Side-chain swaps in a minibinder for a bacterial DUF3997 domain-containing protein

The surface covered on the target, a bacterial DUF3997 domain-containing protein, was a group of strands and their neighbouring loops, with a mix of charged, polar and hydrophobic side chains. The binder was a 64-residue minibinder. Nothing here was synthesized or tested, and both the structures and the binding effects were computed.

Target sequence: MFINRKGLKISVLMALMLLLAGCGPSDERLVGPYLLAHIDSQKDMYLCYELPEGNCVGRIQKTVFAVGWDERYIVAKRHPDNDRKIVQYFFLEMEKDSVTGPMTEESFHQHARLLGLPAFSKTIRQLE

Starting binder: MKKRYIADPRDDGKRFDLYLREAVKSLEEVEKLLETLKKYAANEEEFEEMKRYLDKRAKEIEAQ

Here is the predicted structure of the unmutated complex.
């Protein structure tokens, strides 16, 4: 009667698998089907829509470095072409799965006031 | 181990082209990926641009 031994083996095996899954491409779920994801390098961070098997279809191009979201909208900032001197602003309306942008900071703040867009709540410091 | 992709035609296309070259080796695989992207693309314009990359890959496979 070795029920505890079977339970312990399973727990140890699952813990080992978690420890081995430490490096490589990453994704992070923001809300619903929307992910922050990259394949090769963090410098290639996208906002994307989830597909089967951890793939996705882009919604906001690399390099996304800051996001925020609520129940209706996602907001994002990115550096186009790896040029950290340029910041483009976007928002996404989740009900329609529609993206607005690129826009300037000034234009974005006008939209944010009119629509009640969420604040930026997550910044990837290495990419800022 | 499995190759992953982010399909985005508004990128310079380099990473999607690289994925297709490395992971899509038959016309059957091209067709299956087209079906997936048609379902999940944000709109018809974005799907048609992604299809342009897949049509290019199909021609490459046929030329081998």
């Amino acid at each position: 009667m070795f029920i505890n031994r079977k339970g312990l083996k399973i727990s140890v095996l699952m813990a080992l698998m978690l420890l081995l899954a430490g490096c490589g491409p990453s994704d992070e779920r923001l809300v619903g089907p929307y992910l922050l994801a990259h394949i090769d390098s963090q410098k290639d961070m996208y906002l994307c829509y989830e597909l089967p098997e951890g793939n996705c279809v882009g919604r906001i191009q690399k390099t996304v470095f800051a996001v925020g979201w609520d129940e209706r909208y996602i907001v994002a900032k990115r550096h186009p072409d790896n040029d950290r001197k340029i910041v483009q602003y976007f928002f996404l309306e989740m009900e329609k799965d529609s993206v607005t942008g690129p826009m300037t900071e000034e234009s974005f703040h006008q939209h944010a006031r009119l629509l009640g867009l969420p604040a930026f709540s997550k910044t990837i410091r290495q990419l800022e | 181990m499995k190759k992953r992709y982010i399909a985005d035609p508004r990128d310079d296309g380099k990473r999607f082209d690289l994925y297709l070259r490395e992971a899509v080796k038959s016309l059957e695989e091209v067709e299956k990926l087209l079906e997936t992207l048609k379902k999940y693309a944000a709109n018809e314009e974005e799907f048609e641009e992604m299809k342009r990359y897949l049509d290019k890959r199909a021609k490459e496979i046929e030329a081998q």

The starting binder, which had no reliable placement on the target, served as the first lead. Each variant was made from the current lead and compared with it, and all swaps refer to binder residues.

The L37V variant shortened a leucine in helix 2, for which no target contacts could be assigned. It was predicted to be the weaker binder. Its own placement was also uncertain, so contacts offered no explanation.

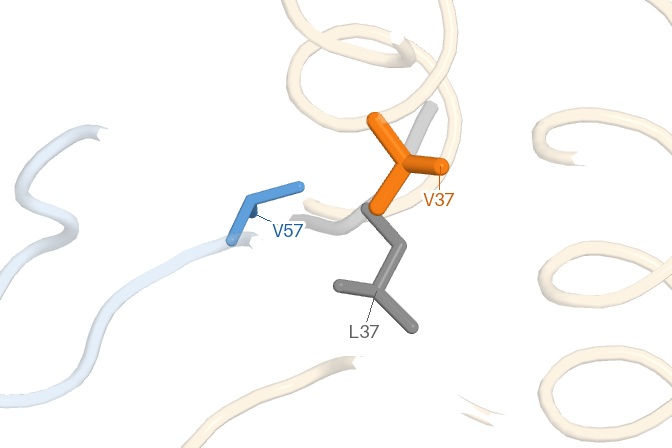
L37V beside target V57, with the old side chain in gray, the new one in orange and the target in blue. Each close-up shows one of several predicted models, with close polar atoms joined by dashes; the description keeps to bonds found in a majority of the models.

I6T put a hydroxyl into strand 1, and A41E put an acid into the loop after helix 2. This mutant was expected to bind less avidly than the current lead. Both swaps added polarity, but without a dependable pose neither could be blamed.

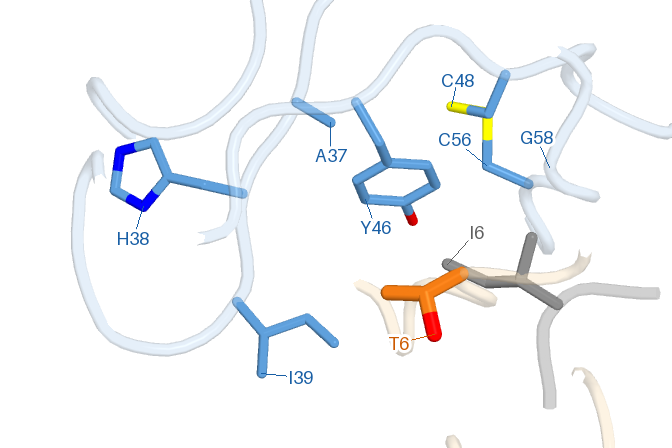
I6T among target residues including A37, I39, Y46 and C56.

R10N removed a positive charge from a loop, while Y40H placed a smaller ring in helix 2. Once these were made, the modelled interaction was undermined. The binder still found no definite position, leaving the cause unknown.

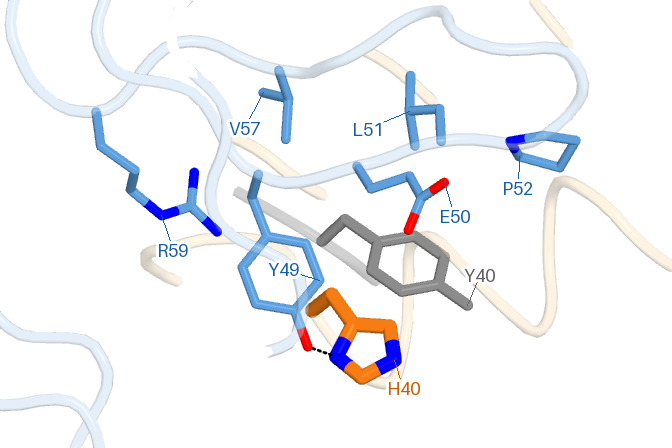
Y40H with target Y49, L51, P52 and R59.

D55Y exchanged an acid in helix 3 for an aromatic ring. Under this swap, predicted affinity moved downward. Neither residue had trustworthy contacts to interpret.

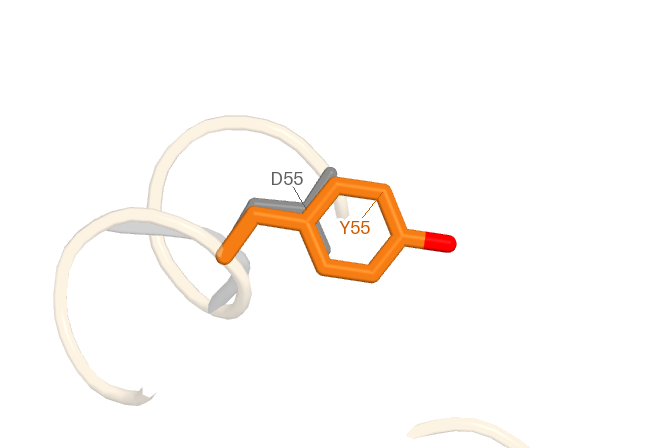
D55Y, with the old binder laid onto the new pose and no target residue close enough to draw.

Y40F removed the tyrosine hydroxyl in helix 2, and A42I enlarged a nearby loop residue. The pair was expected to weaken binding. The complex remained unresolved, and the two effects could not be separated.

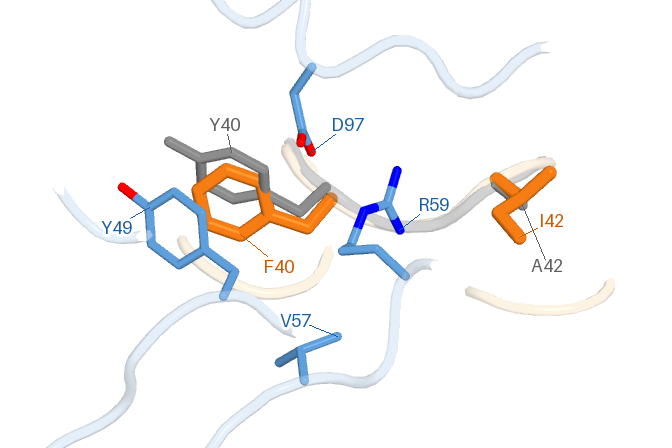
Y40F and A42I near target Y49, V57, R59 and D97, with the old binder laid onto the new pose.

A variant with two loop swaps, D11N and A41Y, neutralized an acid and added a ring. It was computed to be the weaker binder. Again there was no clear interface to inspect, and the starting sequence stayed the current lead.

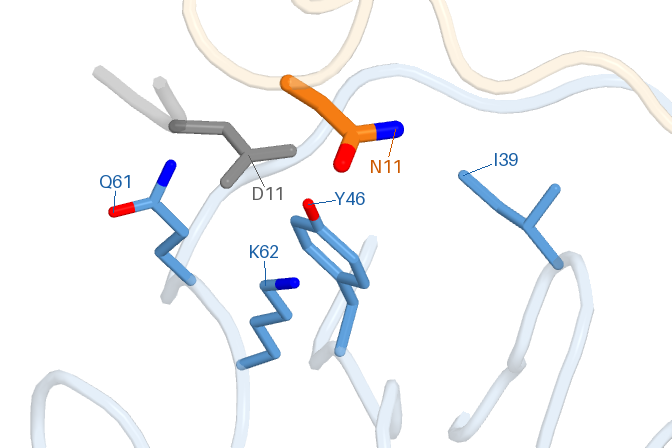
D11N with target I39, Y46, Q61 and K62.

A7L enlarged the loop residue just after strand 1, and F47Y added a hydroxyl in helix 3. Neither old residue had assignable contacts. This mutant was predicted to bind far more avidly, and it became the current lead. The binder now took a definite pose: its L7 lay against target N55 and V57 and formed backbone-to-backbone hydrogen bonds with target C56 and G58. Binder Y47 made no persistent contact. Leucine may have helped hold the backbone alongside the target strand, although an indirect contribution from F47Y could not be excluded.

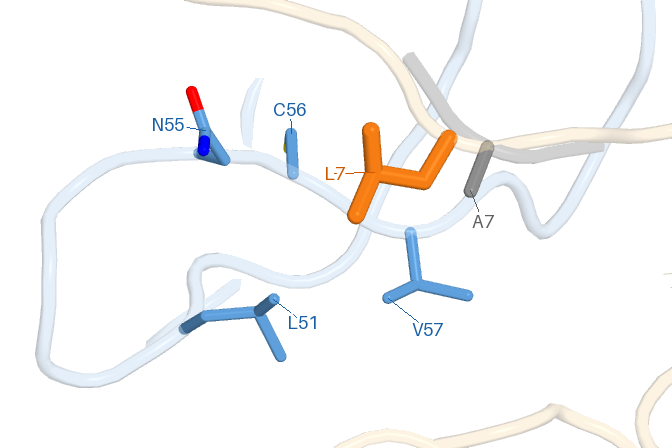
A7L with target L51, N55, C56 and V57.

L7V shortened the leucine resting on target N55 and V57, and E46D shortened a helix 3 acid that only grazed target V57, G58 and R59. Once both were made, the predicted interaction was severely undermined. The defined pose disappeared. Valine might have fitted this arrangement poorly, or aspartate, a poorer helix former than glutamate, might have unsettled helix 3.

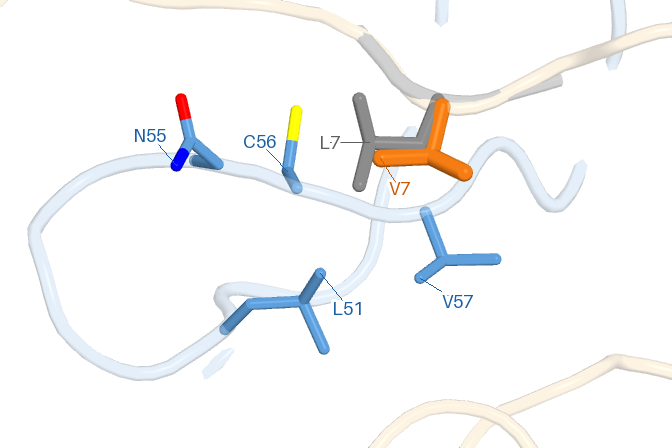
L7V with target L51, N55, C56 and V57.

R4W came with D11L. In strand 1, binder R4 had touched target D27, L35 and N55, formed salt bridges with D27 and E50, and hydrogen-bonded to the G54 backbone. Binder D11 had hydrogen-bonded to target Q61 while sitting near the like charge of target D81. Under these swaps, computed affinity moved downward. W4 made only a backbone hydrogen bond to target N55, and L11 leaned on target Y46 and Q61. Binder I6 lost target A37, and binder L7 and D8 lost their contacts with target G58. The new packing apparently did not repay the lost polar contacts and looser strand pairing.

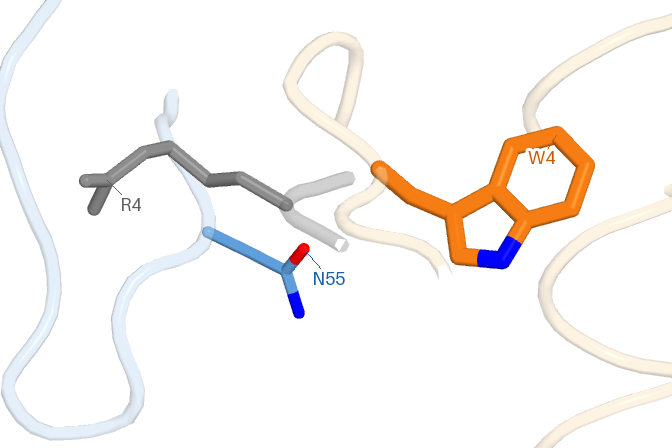
R4W beside target N55, with the old binder laid onto the new pose.

Y40V replaced the helix 2 tyrosine that packed against target Y49, L51 and P52 and hydrogen-bonded through its backbone to target R59. It was expected to weaken binding greatly. No reliable pose survived. As a lone swap, it suggested that this tyrosine was an anchor, covering a hydrophobic patch that valine was too small to span.

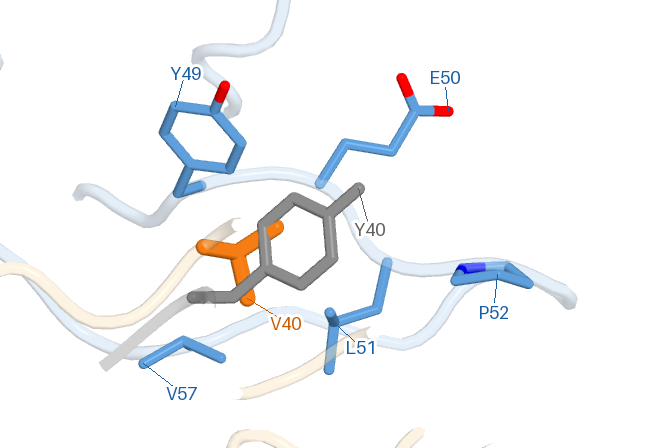
Y40V with target Y49, L51, P52 and V57.

The R4F and L18K variant replaced the arginine bridging target D27 and E50, along with a helix 1 leucine that had no lasting target contact. It was predicted to be the stronger binder, and both swaps were carried forward. Binder F4 settled against target A37, I39, N55 and C56, while K18 still had no steady partner. Binder I6 gained packing with target C56, and binder R15 with target Y46, though binder D11 lost its hydrogen bond to target Q61. Phenylalanine may have suited a hydrophobic patch that the bulkier tryptophan had not engaged, but neither ring was tried alone.

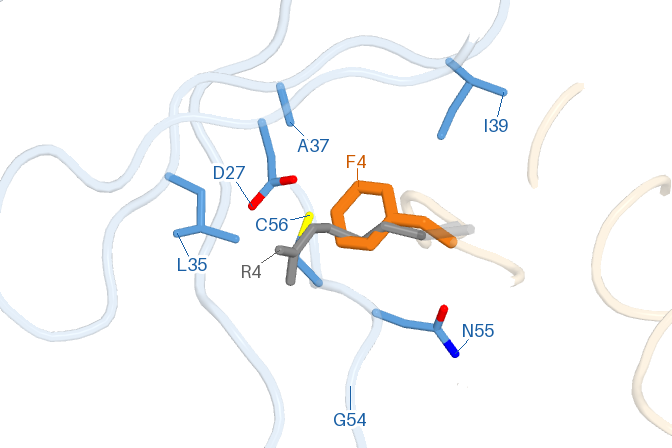
R4F among target D27, A37, I39, N55 and C56.

L7T put a small polar residue in place of the leucine that touched target N55 and V57 and paired with the C56 and G58 backbone. The mutant was expected to bind more avidly, and it became the current lead. The pose shifted: T7 rested on target Y46, and binder I6 now paired with target C56 and G58. Binder K3 gained salt bridges to target D27 and E50 and packing against G54. Binder F4 gave up packing on target A37 and C56, and binder Y5 lost its backbone hydrogen bond to target N55. The benefit probably came from this whole realignment, which again gave the two target acids a positive partner.

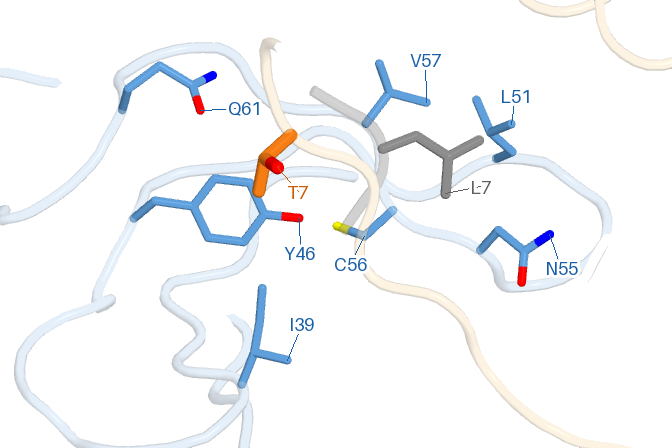
L7T with target Y46, N55, C56 and V57.

K3I removed the loop lysine bridging target D27 and E50, and Y40N removed the ring lying on target Y49 and L51. Once these were made, the modelled interaction was badly undermined. The binder could no longer be placed with confidence. Losing both a charge pair and a packing anchor was a plausible cause, though their shares were unknown.

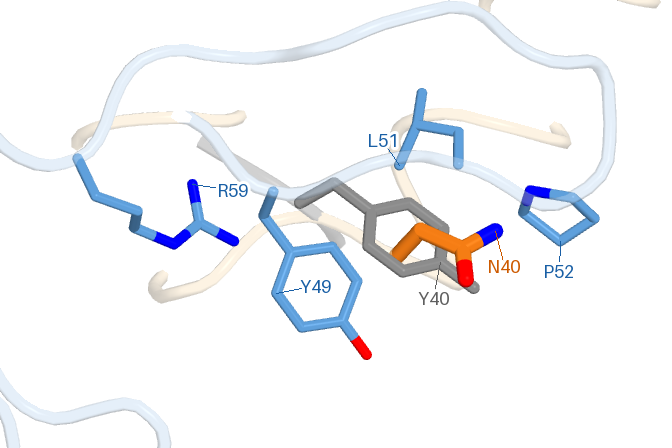
Y40N with target Y49, L51, P52 and R59.

K3E alone reversed the charge facing target D27, E50 and G54. Under this swap, predicted affinity moved sharply downward. E3 held no stable contact, and binder K2 took over the contacts with target E50 and G54. Binder F4 lost its backbone hydrogen bond to target N55, binder D11 lost its salt bridge to target K62, and binder D8 exchanged one hydrogen bond to target Q61 for another. Repulsion by the target acids was the likely cause, and the neighbouring lysine seemed unable to compensate.

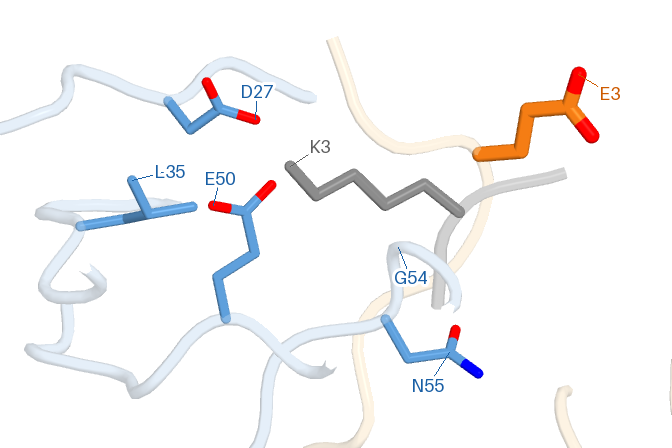
K3E with target D27, E50, G54 and N55.

R15K was paired with E46W. In helix 1, binder R15 had rested on target I39 and formed salt bridges with D40 and D44, whereas binder E46 had only brushed target V57, G58 and Q61. The pair was expected to weaken binding greatly. K15 kept both bridges but packed against target D40 instead of I39, and W46 met target V57. Binder Y19 reached target I39, the contacts of binder D8 and D11 with target Q61 rearranged, and binder K3 lost its bridge to target D27. That loss may have mattered, but these mixed changes did not clearly explain so large a drop.

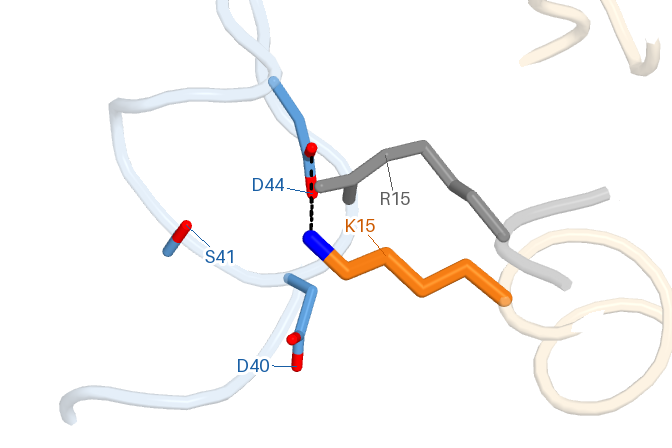
R15K near target D40, S41 and D44, with the old binder laid onto the new pose.

The F4R and T7I variant replaced the phenylalanine that touched target N55 and paired with the C56 backbone, and the threonine resting on target Y46. It was predicted to be by far the weaker binder. The pose shifted, with R4 bridging target D27 and E50 and contacting L35, G54 and N55, while I7 paired with the backbone of target C56 and G58. Binder Y5 gained backbone hydrogen bonds to target N55 and C56, and binder I6 regained target A37, but binder K3 lost its bridges and packing. This resembled the earlier strand alignment, which was probably the less favorable one. Either swap could have driven the return.

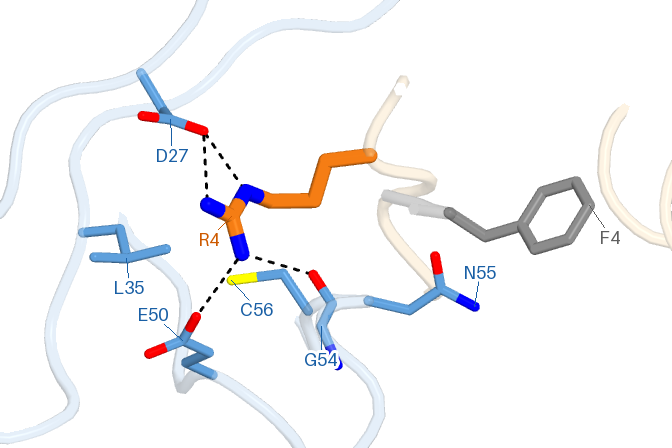
F4R with target D27, L35, E50, G54 and N55.

The best design overall was the lead produced by L7T. It differed from the start by R4F, A7T, L18K and F47Y, had a well-defined modelled interface, and was predicted to bind far better.

Final binder: MKKFYITDPRDDGKRFDKYLREAVKSLEEVEKLLETLKKYAANEEEYEEMKRYLDKRAKEIEAQ

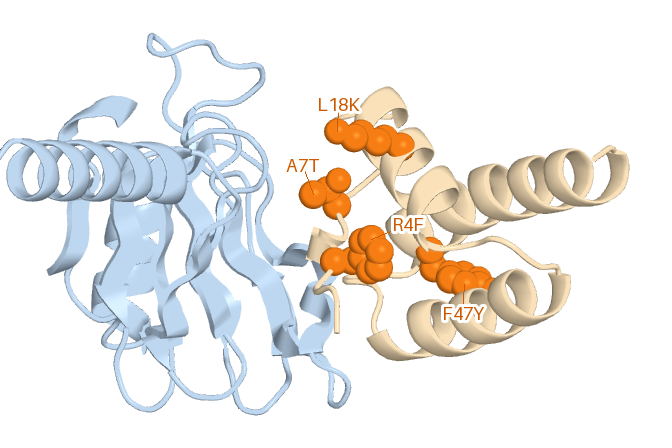
The whole final complex, with the target in pale blue, the binder in pale orange and side chains that differ from the start as orange spheres.

The predictions favored a binder strand paired with the target backbone, F4 with target C56 and I6 with target C56 and G58. Between them, binder Y5 spread its ring across target P25, A37, I39, Y46 and C56 and hydrogen-bonded to D27, although it was never varied. Threonine was preferred over leucine at binder position 7, and phenylalanine did best at position 4, with the caveat that it was only changed alongside other swaps.

Around that strand, the predictions favored complementary charges: binder K3 facing target D27 and E50, binder R15 facing target D40 and D44, and binder D11 facing target K62. They also favored a large aromatic residue, tyrosine, at binder position 40 against target Y49 and L51. The clearest things to avoid were an acid at position 3 and a small side chain at position 40. Valine or isoleucine at 7, lysine at 15 and replacements of binder E46 also accompanied large predicted losses, but only in paired swaps.